Designing a minibinder against a ferritin-like domain-containing protein

Target, a ferritin-like domain-containing protein: MANDAMRELYVAELRDLYNAETQLTKALPKMAKAASNSELRQAFEEHLRQTSEQVSRLEQIFEMLEEKPTGKKCLGMEGLVKEGAETMKEDYEGSIMDAALIGAAQRVEHYEIAGYGTVREFAELLGEDEHVPLLEQTLEEEKETDEKLTQLAEQINVQAQEEAEGEEEGEGAEETPRRRASGNRSRRAA

Starting binder: DDDDDDDDDDDYKIIQALENFIEKIESKIENKAQMLEKSIERFRRRLRNGDNPEEELKKFIRTVLFIARLFIEDVIRIIQEFIQEINQ

Folding the sequences together gives this model.
Amino acid sequence: MANDAMRELYVAELRDLYNAETQLTKALPKMAKAASNSELRQAFEEHLRQTSEQVSRLEQIFEMLEEKPTGKKCLGMEGLVKEGAETMKEDYEGSIMDAALIGAAQRVEHYEIAGYGTVREFAELLGEDEHVPLLEQTLEEEKETDEKLTQLAEQINVQAQEEAEGEEEGEGAEETPRRRASGNRSRRAA
Amino acid sequence: DDDDDDDDDDDYKIIQALENFIEKIESKIENKAQMLEKSIERFRRRLRNGDNPEEELKKFIRTVLFIARLFIEDVIRIIQEFIQEINQ
Repeated sequence: MANDAMRELYVAELRDLYNAETQLTKALPKMAKAASNSELRQAFEEHLRQTSEQVSRLEQIFEMLEEKPTGKKCLGMEGLVKEGAETMKEDYEGSIMDAALIGAAQRVEHYEIAGYGTVREFAELLGEDEHVPLLEQTLEEEKETDEKLTQLAEQINVQAQEEAEGEEEGEGAEETPRRRASGNRSRRAA
Repeated sequence: DDDDDDDDDDDYKIIQALENFIEKIESKIENKAQMLEKSIERFRRRLRNGDNPEEELKKFIRTVLFIARLFIEDVIRIIQEFIQEINQ
């Protein structure tokens, strides 16, 4: 049996997620363009396709509810998208930018994991049996994306650190490698 | 003789791709089986509680159809990923 207050909360949370997905649909192409690592760019592009399917699943749920999916702005996703936009404005070099993008993207994924887990439990409580597999599908997709981003981070963070070490050595590589390791200053800025 | 290393690397990549494919398929089978089991349990519980059998059957059938469609979509995606993997 549905509780009117719980149903109102459920619908409000679904509207929040619908708006969040809409915002993410616009952000993902920008993140893909900012990515220098080809696997990361491909992961953002694939997640954009997944996000379209996730929007379609929400629309099916709203059709069954006879409710409109619009009418609420997701302030949480707005903040996360703005943080990602600020990251993309930073003057980070390739692999450092990639590492920063992964961090921003994983915060988005965890926000969505929490949101979809919440509405999946509400759907079960309210007896909306037809919604449950649709919400569970999206929840699993978000978890899989988060795992993919973690795997990419392990590779990319190492690459970013190696590039940073190369720059530091470059600043101090006045030591012509001859026997003259004469202790010339190893860096200019320090 | 000079191509044994290349052939072994290609075979190893294909075997790894097949193992990944099988694991992903098995995972989706298990995931969808759990979804179906939960759906059956809910359907049985609602009938025991005296809910309308005709309405509950419609909901159950629609739920099963959604689960089946989601499984097919997952399998297609896993197949597409496998094909991309062995073609690179």

All structures and outcomes here were computed, so any change in binding is a prediction and not a measurement.

1. The first round substituted L to A at position 70, and the design ranked higher than the start. On binder helix 2, L70 had rested against target P133, L134 and Q137, whereas alanine only grazed Q137. Binder N31 gained contact with target E140, R46 hydrogen-bonded to the target's G127 backbone, and F66 traded target M64 for P133. Several other contacts went, including binder R42's salt bridge to target D129. The smaller side chain may have let the helices settle differently. This design became the incumbent.

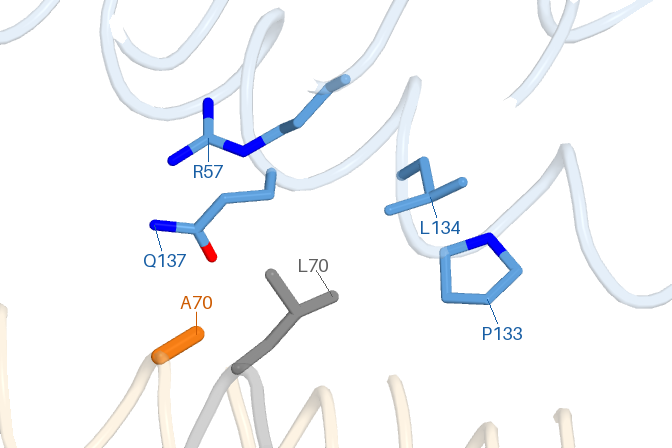
L to A at position 70 near target R57, P133, L134 and Q137, with the old side chain gray, the new one orange and target residues blue. Here and below, any dashes link polar atoms that lie close in one sampled model; the discussion ignores those that don't recur across predictions.

2. With D to N at position 1, the ranking was unchanged. Neither side chain at this loop position made lasting contact with the target, so the lost charge probably mattered little.

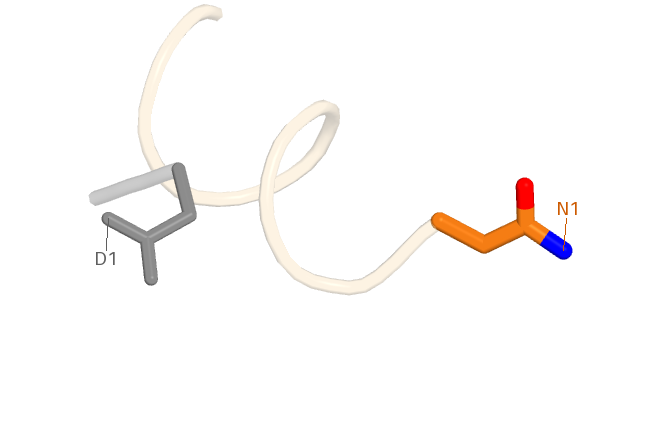
D to N at position 1, with the old binder overlaid on the new pose and no target residue near enough to draw.

3. Substituting K to H at position 28 left the design level with the incumbent. On helix 1, lysine's salt bridge to target E144 became a hydrogen bond from histidine, suggesting that either polar partner served.

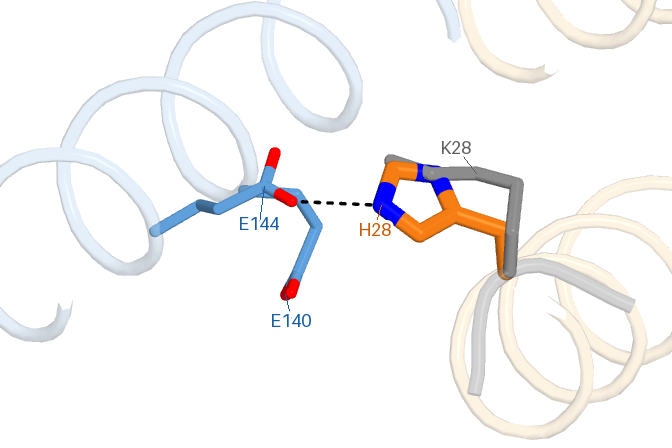
K to H at position 28, with target E140 and E144.

4. This round combined S to A at position 39, E to L at position 56 and T to V at position 63, and ranked about the same. Position 39 stayed clear of the target. Leucine removed the negative charge that binder E56 had held near target D129, while valine kept threonine's contact with target P133 and added E130. The round 1 design remained the incumbent.

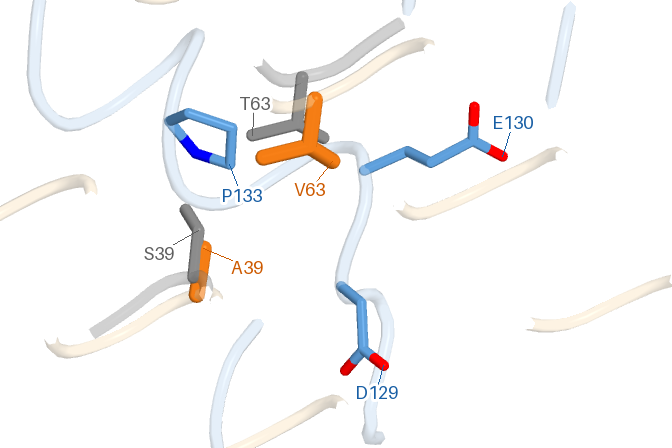
T to V at position 63 and S to A at position 39, with target D129, E130 and P133.

5. Three substitutions, N to L at position 31, F to I at position 66 and A to L at position 70, together ranked higher. L31 lay against target E140, as asparagine had. I66 kept phenylalanine's contacts with target P133 and L134 but touched E130 instead of Q137, and the restored L70 again covered P133, L134 and Q137. Binder R42 also recovered its salt bridge to target D129, although R46 lost its backbone hydrogen bond. Perhaps leucine fitted this nonpolar patch better beside isoleucine than beside the bulkier phenylalanine, but no substitution could be credited alone. All three passed into the new incumbent.

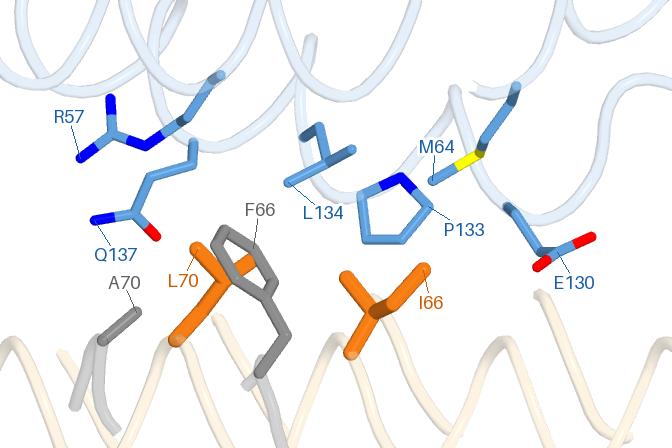
F to I at position 66 and A to L at position 70, with target R57, M64, E130, P133, L134 and Q137.

6. The ranking held steady after A to L at position 33. Neither residue at this helix 1 position engaged the target, so the extra nonpolar surface had no evident partner there.

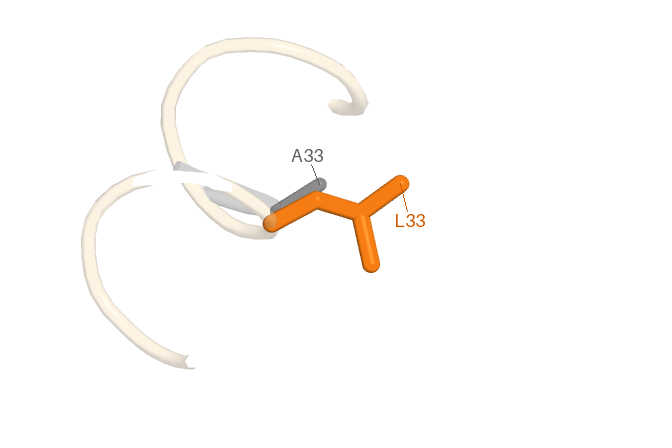
A to L at position 33, with no target residue near enough to draw.

7. A design with K to R at position 28, K to R at position 59 and T to V at position 63 ranked alongside the incumbent. R28 preserved the salt bridge to target E144, and R59 leaned on target D129, which lysine had only brushed. Position 63 shifted from target P133 to D129 and E130, and binder R62 formed a salt bridge with E130. These added contacts brought no predicted gain.

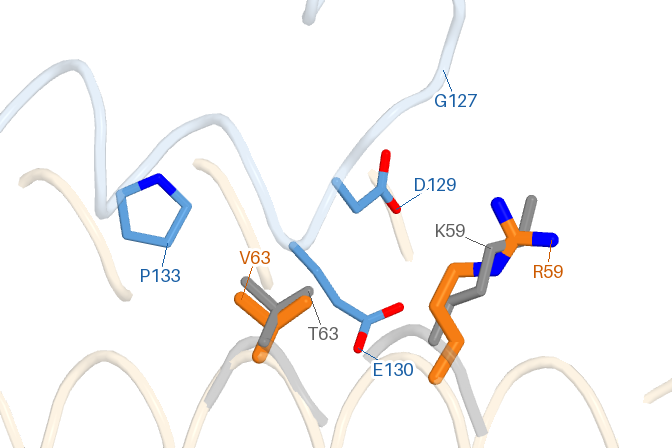
T to V at position 63 and K to R at position 59, with target G127, D129, E130 and P133.

8. E to Q at position 81 made no appreciable difference to the ranking. Glutamate on helix 2 had sat near target E46, another negative charge, and neutral glutamine only skimmed it. Any repulsion there was presumably weak.

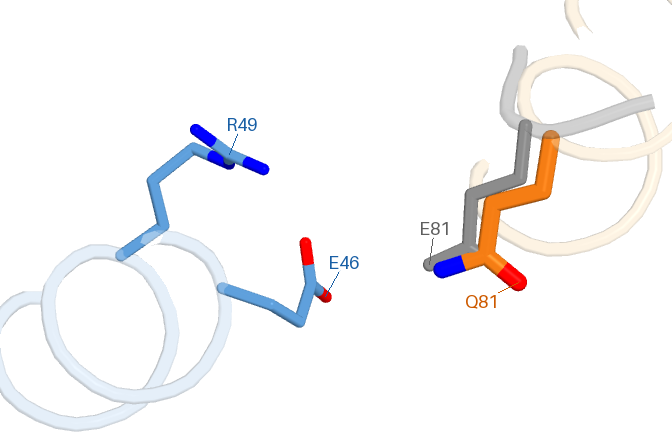
E to Q at position 81, with target E46 and R49.

9. Tried alone, T to V at position 63 ranked neither higher nor lower. Valine, which has a methyl in place of threonine's hydroxyl, again exchanged target P133 for D129 and E130, and binder R62 again paired with E130. The hydroxyl appeared dispensable.

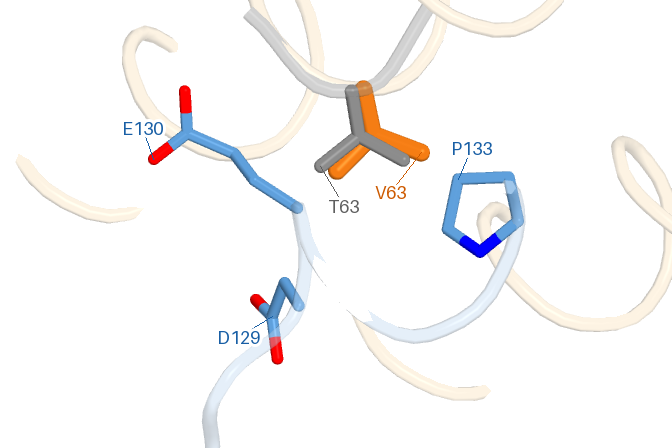
T to V at position 63, with target D129, E130 and P133.

10. After K to M at position 38, the design ranked about the same. On helix 1, lysine had formed a salt bridge with target E136 while sitting near the positive target R120, and methionine scarcely reached either. The lost attraction and lost repulsion may have cancelled.

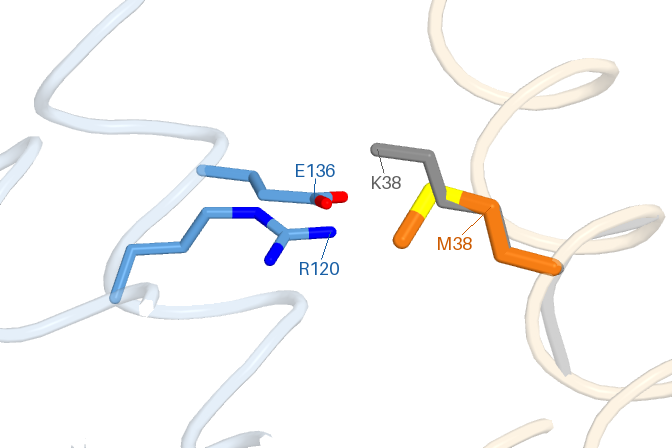
K to M at position 38, with target R120 and E136.

11. K to L at position 59 also left the ranking where it was. Lysine had been marginally in touch with target G127 and D129, whereas leucine settled against D129 and E130, and binder R62 gained its salt bridge to E130. As in round 7, closer contact with this acidic stretch did not improve predicted binding.

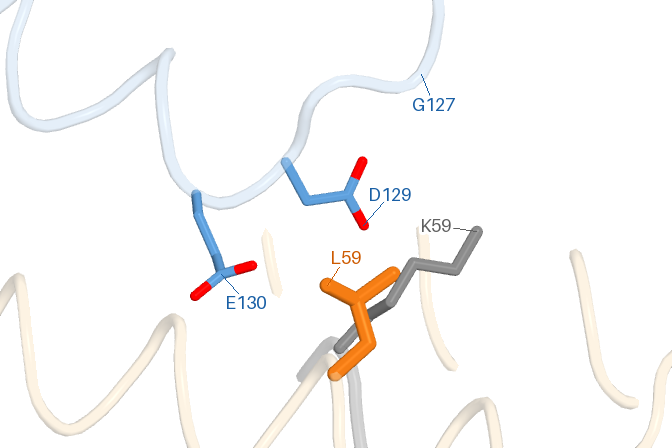
K to L at position 59, with target G127, D129 and E130.

12. Substituting I to V at position 67 produced a tie with the incumbent. Both side chains met target P133, so isoleucine's extra carbon seemed unnecessary.

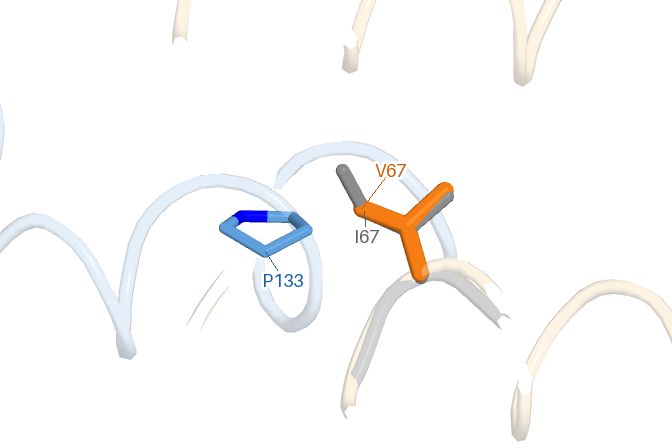
I to V at position 67, with target P133.

13. Together, K to R at position 28, L to M at position 70 and D to T at position 74 ranked lower. R28 still paired with target E144, and M70 touched the same residues as leucine. Threonine, however, gave up D74's hydrogen bond to target Q137, while also removing a negative charge near target E141. Binder I66 lost target P133, and R69 lost its hydrogen bond to target Q60. Since R28 had been tolerated in round 7, positions 70 and 74 were the likelier causes. The incumbent stayed.

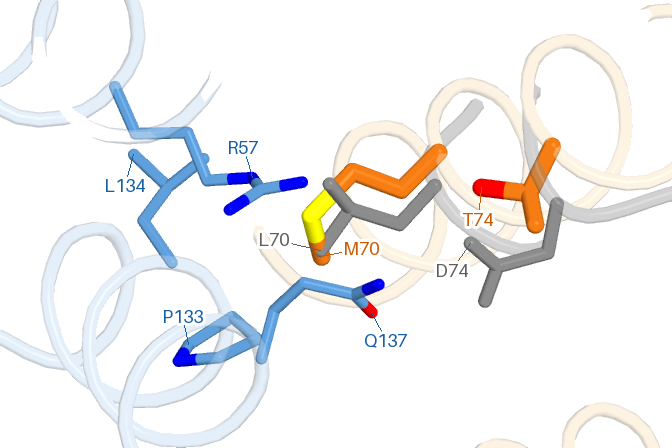
L to M at position 70 and D to T at position 74, with target R57, P133, L134 and Q137.

14. Combining S to A at position 27, M to L at position 35 and E to D at position 81 did not move the ranking. A27 lost serine's faint contact with target E144, and the shorter D81 withdrew from target E46. L35 kept methionine's contacts with target P133 and E136 but not Q137. Binder K38 lost its salt bridge to E136, which again seemed expendable.

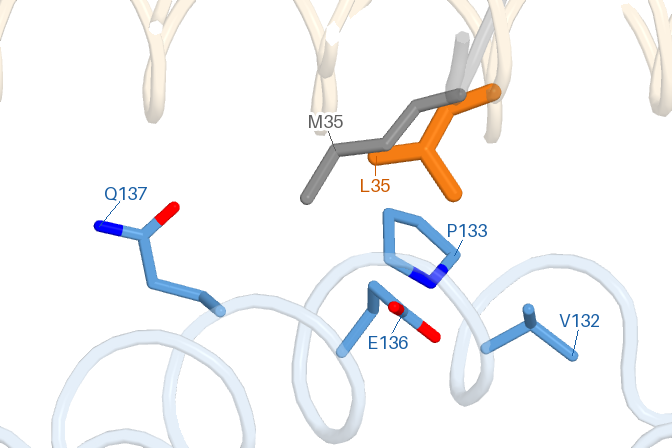
M to L at position 35, with target V132, P133, E136 and Q137.

15. With T to V at position 63, L to A at position 70 and D to E at position 74, the design ranked far lower. V63 behaved as in round 9, where it had been neutral. A70 left target P133 and L134 and only grazed Q137, while E74 kept the hydrogen bond to Q137 and remained near the negative E141. Hydrogen bonds from binder K32 to target Q137 and from R69 to target Q60 disappeared. Alanine had helped in round 1, beside F66; beside the smaller I66 it may have left the patch underfilled, though the longer E74 could also have been responsible. Nothing was carried forward.

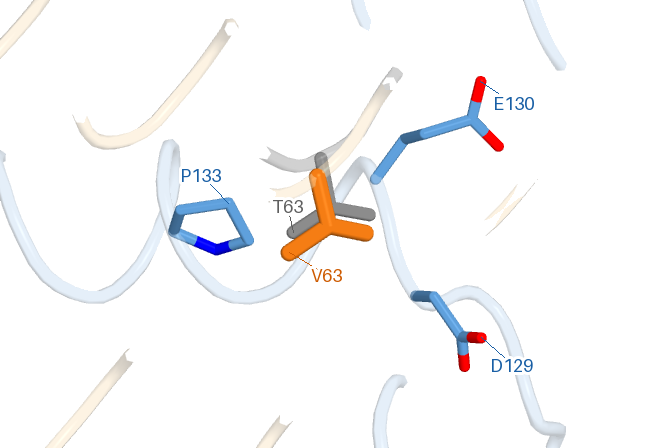
T to V at position 63, with target D129, E130 and P133.

16. R to Q at position 42, L to F at position 70 and R to K at position 77 jointly ranked lower than the incumbent. Q42 lost the salt bridge to target D129 and only brushed E124. F70 kept leucine's contacts and extended to target R57, while K77 retained the salt bridge to target E53 but no longer lay against R49. Binder M35 lost target Q137, K38 its salt bridge to target E136, and R69 its hydrogen bond to target Q60. The ring may have crowded the interface, but its effect could not be separated from the loss of the arginines.

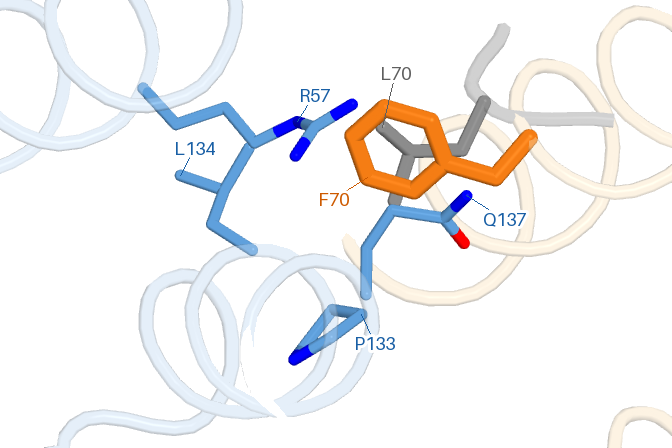
L to F at position 70, with target R57, P133, L134 and Q137.

The best design overall came from round 5. It ranked far higher than the start and had a confidently predicted interface, yet differed only by N to L at position 31 and F to I at position 66.

Final binder: DDDDDDDDDDDYKIIQALENFIEKIESKIELKAQMLEKSIERFRRRLRNGDNPEEELKKFIRTVLIIARLFIEDVIRIIQEFIQEINQ

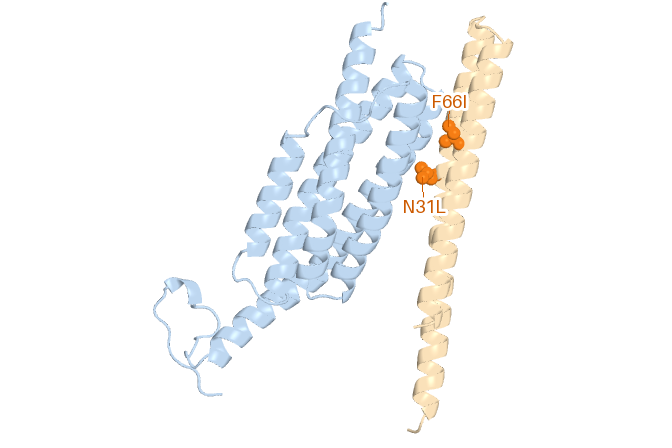
The whole final complex, with the target pale blue, the binder pale orange and side chains that differ from the start as orange spheres.

The predictions favored a binder that covered target P133, L134 and Q137 with medium-sized nonpolar side chains. Binder I66 and L70 formed this center, supported by M35, T63 and I67, with L31 against target E140. Positions 66 and 70 seemed best chosen as a pair, since alanine at 70 helped beside phenylalanine but belonged to a much lower-ranked design beside isoleucine.

Around the center, the favored design offered positive side chains to the target's acids: binder K28 to E144, R42 and R46 to D129, and R77 to E53. Binder K32 and D74 hydrogen-bonded to target Q137, and R69 to target Q60. Conservative substitutions were tolerated at binder positions 28, 35, 63 and 67, while removing like charges at 38, 56 or 81, or adding contact at 59, brought no predicted benefit.

The predictions argued against disturbing L70 and its neighbors once I66 was present. Every lower-ranked design replaced L70, also changed D74 or the arginines at 42 and 77, and lost the hydrogen bond from binder R69 to target Q60. No single cause was isolated, so the predictions favored keeping that group intact.